Engineer: Let's work through a 76-residue minibinder against an isochorismatase hydrolase from Hymenochaetales; the target sequence may be one domain of the protein.
Target sequence: MSVARAVKLLPSQTIFLLCDLQVKFRPVIHEFDQVLATSNKMLKVAKTLEIPVVISEQNSAKLGHTVPELNVGQLGSLHLKTVDKTLFSLVTPEVENVLRSRSVKSAILMGIESHICILQSALDLVERGYDVHVLADGVSSCNKEEIPFAFARMRQAGVQVTTSESAAY
Starting binder: MSEFEKEAKRRFEEALEKVRENISDPERRERISATLRSLLKMYKLIATDNPEDIESIYEYYFEQLNEILEEAFEEQ

In silico complex, binder last:
């Protein structure tokens, strides 16, 4: 029952983390448009419930910026940062400062790639004591065969692998 | 096959061999190997879609490959 409190999300203690939804990944990621659609749905949820959002980009100079079809503009001040990273995990010192300064307890992750950036970020957050949720319909990979293995590893570590409908309540 | 793609494949195969030889935990060895395979596949596809940037794309692939190996062997 180590994850019992993960089924109750308090908006004031929750953050959304959107990972690497960038233009050059679009044609190469399995079901990218589904991930994008789920992410846009969750941005509407974030706006309604006033949940802050951090977005990561992997080396945007080489891989491009977050796709314009992700409607970040609706968030206003809820879009806390778009961080540029060269490491796989989005848990950088900059992101850690955001989590602490806002007294975050729960994180919901979506984006790409499921078994690389998302998995590593989820494990890092669990190690730091956060309640971590990963949206099964909001993550993917260029190698679809790795997705189920990533989810299994996440579950073993205590990550809640759920869907956007379940997380939106 | 481009000169960059041939070099990427060579370095990928070398990286896999190093992982097999130096990572003793089978679960960790397979996770790193899966990451290496997905990384090469992803950057090959990106390069195919962006031929004018092929050198820059593969240079970044080489940087990420080295980082994966450094991190993998640093924890042992």
């Amino acid at each position: 029952m180590s994850v019992a409190r993960a089924v109750k999300l308090l908006p004031s203690q929750t953050i959304f983390l959107l990972c690497d939804l960038q233009v050059k990944f679009r044609p190469v990621i399995h079901e990218f448009d589904q991930v994008l659609a789920t992410s846009n749905k969750m941005l509407k949820v974030a706006k309604t419930l006033e949940i802050p959002v951090v977005i990561s980009e992997q080396n945007s100079a080489k891989l491009g910026h977050t796709v314009p079809e992700l409607n970040v503009g609706q968030l206003g001040s809820l879009h806390l940062k778009t961080v540029d990273k060269t490491l796989f995990s989005l848990v950088t010192p900059e992101v850690e400062n955001v989590l602490r300064s806002r007294s975050v307890k729960s994180a919901i992750l979506m984006g790409i790639e499921s078994h690389i950036c998302i998995l590593q970020s989820a494990l890092d957050l669990v190690e730091r004591g956060y309640d971590v949720h990963v949206l099964a319909d909001g993550v993917s990979s260029c190698n679809k065969e790795e997705i189920p293995f990533a989810f299994a590893r996440m579950r073993q570590a205590g990550v809640q692998v759920t869907t956007s409908e379940s997380a939106a309540y | 096959m481009s000169e960059f793609e041939k070099e990427a494949k060579r370095r990928f195969e070398e990286a896999l061999e190093k992982v097999r030889e130096n990572i003793s935990d089978p679960e960790r060895r397979e996770r790193i190997s899966a990451t290496l395979r997905s990384l090469l596949k992803m950057y090959k596809l990106i390069a195919t879609d962006n031929p004018e940037d092929i050198e820059s794309i593969y240079e970044y692939y080489f940087e990420q490959l080295n980082e994966i190996l450094e991190e993998a062997f640093e924890e042992q």
How does the starting design sit?

Analyst: It lays helix 2 and helix 3 across the target. From helix 2, the binder's L39, M42, L45 and I46 cover a greasy patch around the target's F25, V28 and F88. Polar contacts surround it: E27 pairs with the target's R153, R37 with E146, and D53, in the loop between the helices, with K24. S38 H-bonds to H115, and K41 to the backbone of C142. On helix 3, Y60 H-bonds to Q58 and lies against N59, K62 and L63. One flaw stands out: the binder's R31 sits close to R153, positive beside positive. The structures and the binding effects alike are computed; plausible as they may be, none has been measured.

Engineer: The first mutant carries two edits, N50I and E63Y. N50, in the loop, rests against the target's K24; E63, on helix 3, has no steady contact. Is the pair tolerated without loss of affinity?

Analyst: No, some affinity is predicted to be lost, so the start remains the best design so far. The model gives no dependable placement for either new side chain. Isoleucine offers nothing polar to a lysine, which may contribute, but the two edits can't be separated.

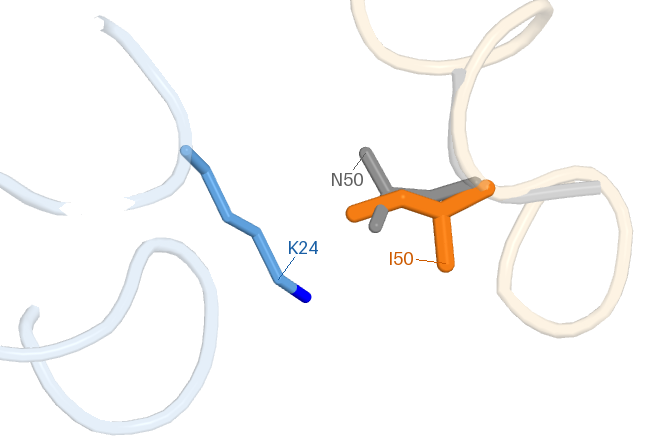
Close-up of N50I, with the old side chain in gray, the new one in orange and the target's K24 in blue. These views use one predicted model apiece and draw its polar contacts as dashes; the text goes by what most predictions agree on, which may be fewer bonds.

Engineer: Next come Y43L and S56K. Y43 on helix 2 only grazes the target's L63, and S56 at the start of helix 3 only grazes K62. Does this mutant leave binding intact?

Analyst: No, the prediction is that it impairs binding, and both edits are dropped. Again there is no reliable pose to read. S56K does bring a positive charge towards the target's positive K62, a likely penalty, though Y43L may share the blame.

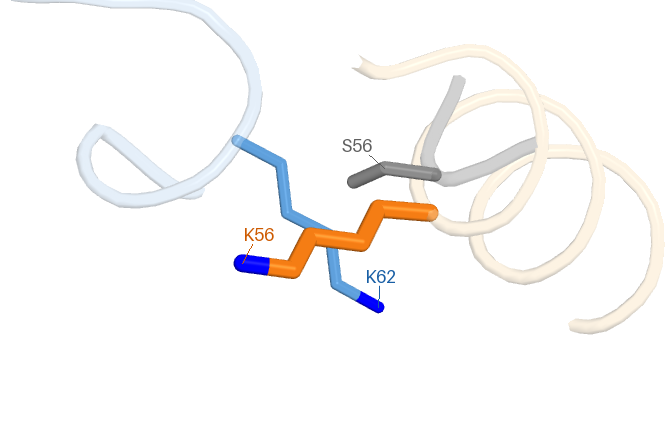
Close-up of S56K, with the target's K62.

Engineer: Now L45F with N50D. L45 on helix 2 lies against the target's V28, and N50 against K24. Would this pair be considered an affinity-maturing change?

Analyst: No, predicted affinity stays about flat, and the pair isn't carried forward. F45 reaches both P27 and V28, and D50 forms a salt bridge with K24. But the binder's I46 loses its contact with V28, and D49 loses P27. The gains and losses may simply offset each other.

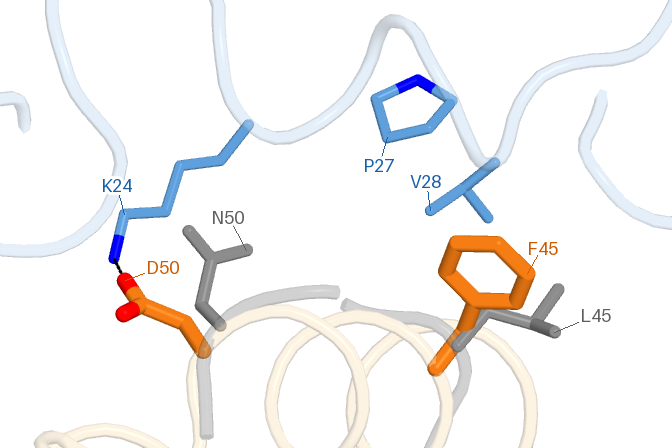
Close-up of L45F and N50D, with the target's K24, P27 and V28.

Engineer: On helix 3, Y60R and I68L. Y60 H-bonds to the target's Q58 and covers N59, K62 and L63, while I68 lies against F88. True or false: relative to the best design so far, this mutant would favor binding?

Analyst: False; it is predicted to disfavor binding, so Y60 and I68 stay. No trustworthy contacts emerge for the new residues. Arginine gives up the aromatic ring and puts a positive charge near K62, which probably hurts, but I68L came along with it.

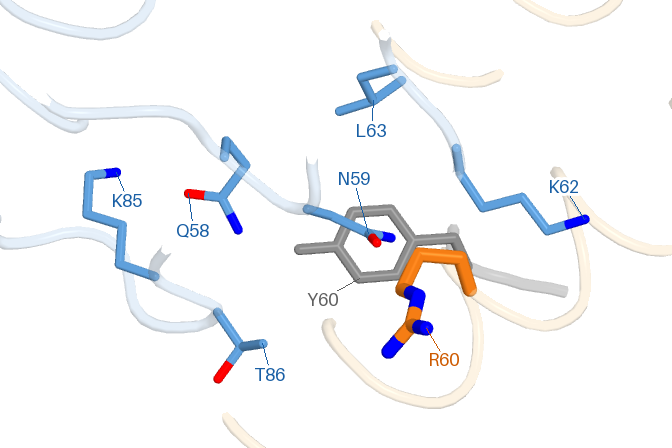
Close-up of Y60R, with the target's Q58, N59, K62, L63, K85 and T86.

Engineer: Then E27D and E67Q. E27 on helix 2 holds the salt bridge with the target's R153; E67 on helix 3 just reaches T86. Is this mutant tolerated without loss of affinity?

Analyst: Yes, and predicted affinity even improves, so both edits are kept. D27 is left with only a marginal contact to R153, while Q67 now lies against L87. Losing a charge beside the greasy L87 may help, but the contacts don't show which edit matters.

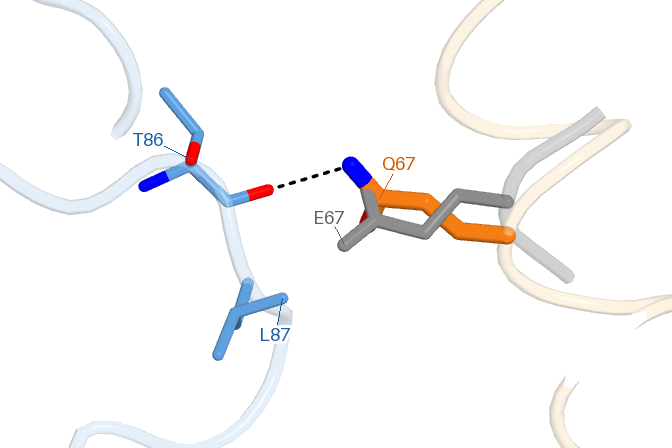
Close-up of E67Q, with the target's T86 and L87.

Engineer: A single edit on that new best design: K41Q, on helix 2. K41 H-bonds to the backbone of the target's C142. Does K41Q leave binding intact?

Analyst: No, it is predicted to impair binding, and K41 stays. Q41 still touches C142, but the H-bond is gone. Glutamine is polar yet shorter and uncharged, so it probably can't replace what the lysine does here.

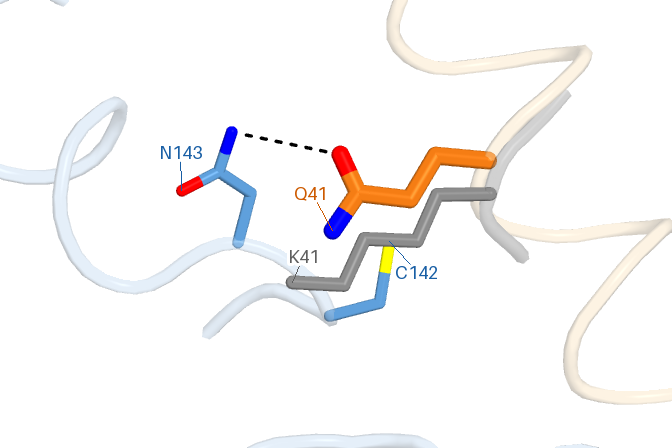
Close-up of K41Q, with the target's C142 and N143.

Engineer: Another single edit, S38T. S38, in the middle of helix 2, H-bonds to the target's H115 and lies against it. Would S38T be considered an affinity-maturing change?

Analyst: Yes, it is predicted to mature affinity, and T38 is carried forward. The H-bond to H115 survives, and T38 also touches I116. The likely reason is the added methyl group, which gives I116 a greasy partner while the hydroxyl remains.

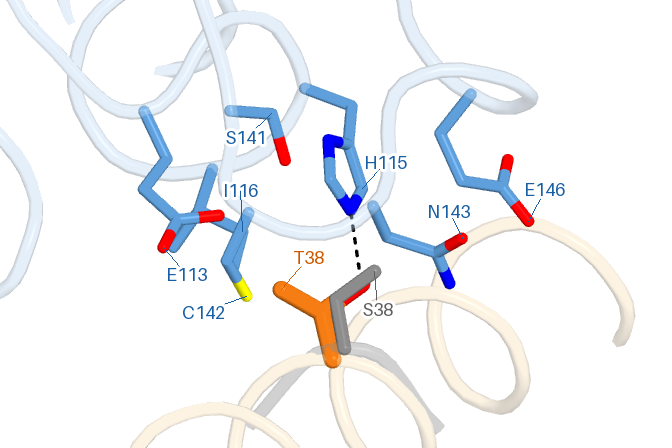
Close-up of S38T, with the target's E113, H115, I116, S141, C142, N143 and E146.

Engineer: Four edits together now: R31Y, T35V, Q67H and E71Q. On helix 2, R31 is the arginine crowding the target's R153, and T35 lies against F88 and I116. On helix 3, Q67 only grazes T86 and L87, and E71 only grazes L87. True or false: this mutant would favor binding?

Analyst: True, and by a large predicted margin; all four become part of the best design so far. Y31 lies against H115, L119 and R153, and H-bonds to Q120 and to the backbone of H115. V35 keeps I116 but not F88, H67 covers L87 and F88, and Q71 H-bonds to Q120. D27 loses its salt bridge with R153. Removing the clash of like charges at R31 is a plausible contributor, but no variant isolates it.

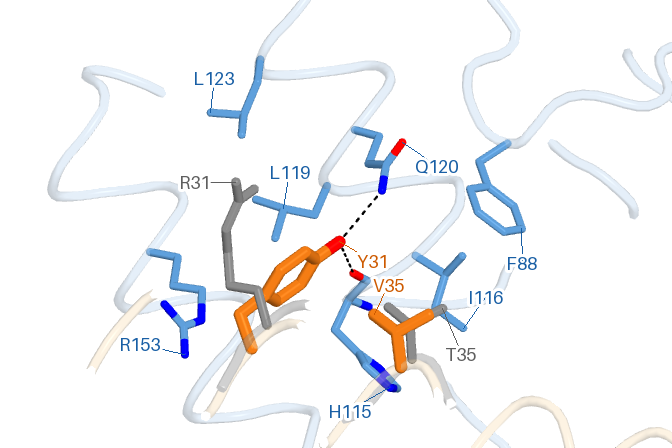
Close-up of R31Y and T35V, with the target's F88, H115, I116, L119, Q120, L123 and R153.

Engineer: L39F, alone. L39 sits on helix 2 against the target's F88 and I116. Is it tolerated without loss of affinity?

Analyst: No, a large loss of affinity is predicted, and L39 stays. F39 still touches F88 and I116, but its neighbors suffer: Y31 loses its packing on H115, and T38 and K41 lose their H-bonds to N143. The bulkier ring probably doesn't fit without disturbing them.

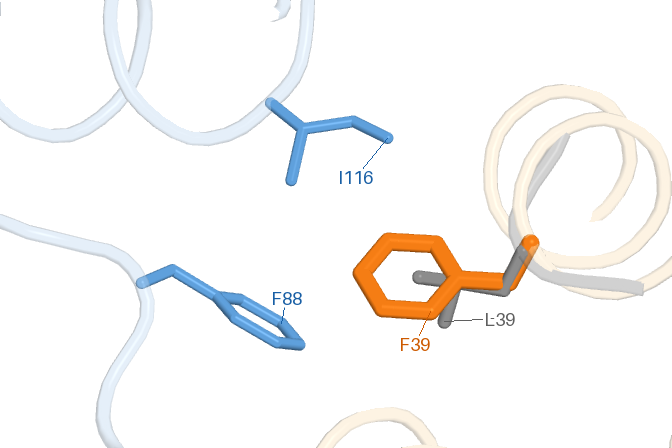
Close-up of L39F, with the target's F88 and I116.

Engineer: D49Y and Y60F. D49, near the end of helix 2, grazes the target's P27 and V28. Y60 now H-bonds to the backbone of T86 as well as to Q58, and its ring covers Q58, N59, K62 and L63. Does this mutant leave binding intact?

Analyst: Yes, predicted binding is essentially untouched, so the best design so far stands. Y49 settles on P27 and V28. F60 loses both H-bonds but keeps the ring's contacts and adds T86, which suggests the ring does much of the work.

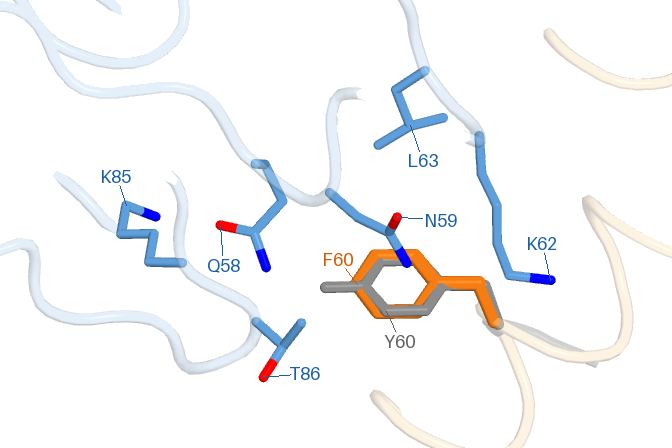
Close-up of Y60F, with the target's Q58, N59, K62, L63, K85 and T86.

Engineer: Y60F again, this time with I46L. I46 on helix 2 lies against the target's K24, F25 and V28. Would this pair be considered an affinity-maturing change?

Analyst: No, it is predicted to erode affinity badly, and it is set aside. L46 loses V28, and the binder's Y43 loses L63; F60 keeps most of its ring contacts but not K62. Since Y60F costs little alongside D49Y, suspicion falls on I46L, perhaps because the differently branched side chain fills the space near V28 less well. The pairing itself could also be at fault.

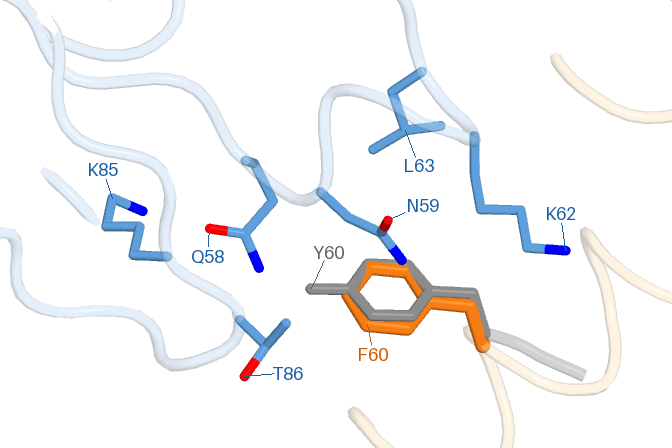
Close-up of Y60F in the mutant that also carries I46L, with the target's Q58, N59, K62, L63, K85 and T86.

Engineer: Four edits: R37D, I46Q, I68E and Q71D. R37 pairs with the target's E146, I46 covers K24, F25 and V28, I68 lies against F88, and Q71 H-bonds to Q120. True or false: this mutant would favor binding?

Analyst: False; it is predicted to disfavor binding strongly, and nothing is carried over. The model offers no pose worth reading. R37D sets negative against negative E146, and I46Q and I68E put polar groups on greasy surface. Each is a likely fault, but their shares are unknown.

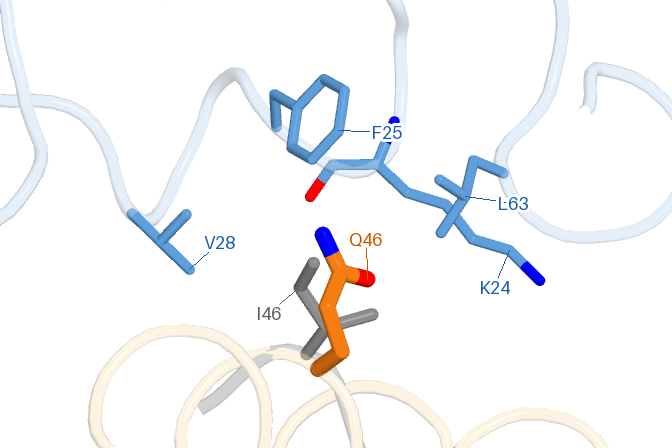
I46Q laid onto the earlier design's pose, with the target's K24, F25, V28 and L63.

Engineer: D49Y by itself, then, with D49 still grazing the target's P27 and V28. Is it tolerated without loss of affinity?

Analyst: Yes, tolerated, with predicted affinity about unchanged, so D49 stays. Y49 lies against both P27 and V28. The extra contact apparently earns little, and the contacts don't explain why.

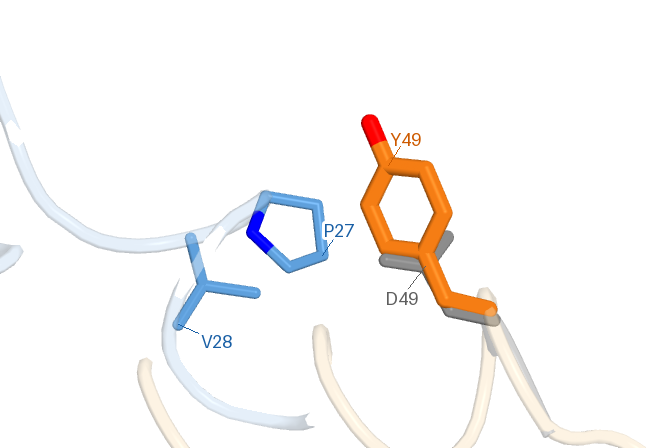
Close-up of D49Y, with the target's P27 and V28.

Engineer: Y60F with I68L. Y60 has its H-bonds to the target's Q58 and the backbone of T86, and I68 its contact with F88. Does this mutant leave binding intact?

Analyst: Yes, predicted binding barely moves, and the best design so far is kept. F60 again holds the ring's contacts without the H-bonds, and L68 still touches F88. Since I68L is harmless here, the arginine looks the likelier culprit in the earlier Y60R mutant.

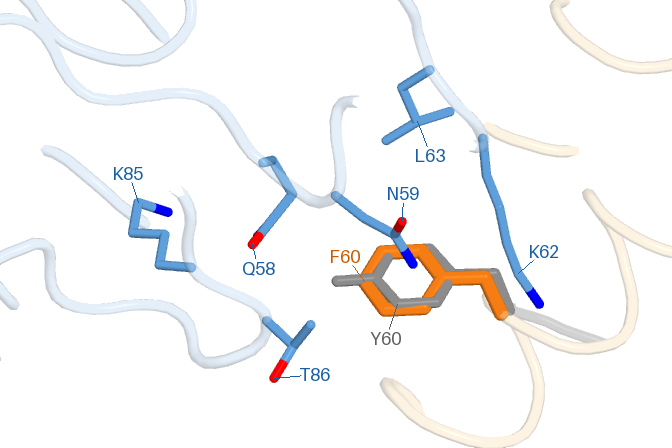
Close-up of Y60F in the mutant that also carries I68L, with the target's Q58, N59, K62, L63, K85 and T86.

Engineer: M42F, L45I, I68A and Q71F. M42 lies against the target's F25, E113 and C142, L45 against V28, I68 against F88, and Q71 H-bonds to Q120. Would this mutant be considered affinity-maturing?

Analyst: No, a large erosion of affinity is predicted, and all four are rejected. F42 gains V28 and I29, yet Q71's H-bond to Q120 goes, as does Y60's to the backbone of T86, and L39 loses I116. Swapping a polar partner of Q120 for a greasy ring probably hurts, but the edits can't be untangled.

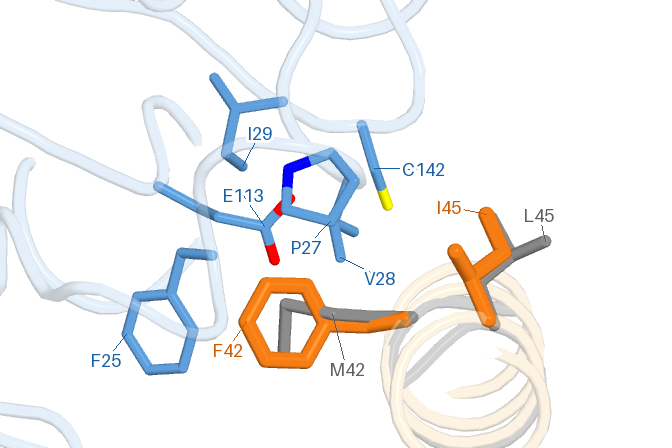
Close-up of M42F and L45I, with the target's F25, P27, V28, I29, E113 and C142.

Engineer: So which design comes out on top?

Analyst: The one holding E27D, E67H, S38T, R31Y, T35V and E71Q, predicted to bind far better than the start.
Final design: MSEFEKEAKRRFEEALEKVRENISDPDRREYISAVLRTLLKMYKLIATDNPEDIESIYEYYFEQLNHILEQAFEEQ

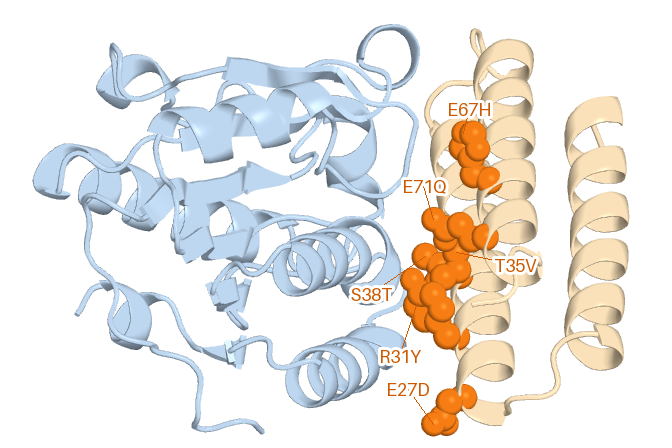
The whole final complex, with the target in pale blue, the binder in pale orange and the side chains that differ from the start as orange spheres.

Engineer: What does this target want from a binder?

Analyst: The predictions favor a greasy core on helix 2, with L39 on the target's F88 and I116, and M42, L45 and I46 over F25 and V28. Shape counts there: L39F is costly, and I46L is suspect. Around that core they favor specific polar partners: K41 for C142 and N143, T38 for H115, and probably R37 for E146. Y31 and Q71, both reaching Q120, arrived in the mutant with the largest predicted gain, though their separate shares are unknown. Position 60 wants an aromatic ring; its hydroxyl looks dispensable in two of three pairings. Positions 49 and 50 have some freedom, since D49Y alone, and N50D alongside L45F, change little. What to avoid is like charge facing like, such as positive groups near R153 or K62 and negative ones near E146, where the binder's own E30 still sits close. Polar groups over the greasy patch also look risky, though they were only tried in combination.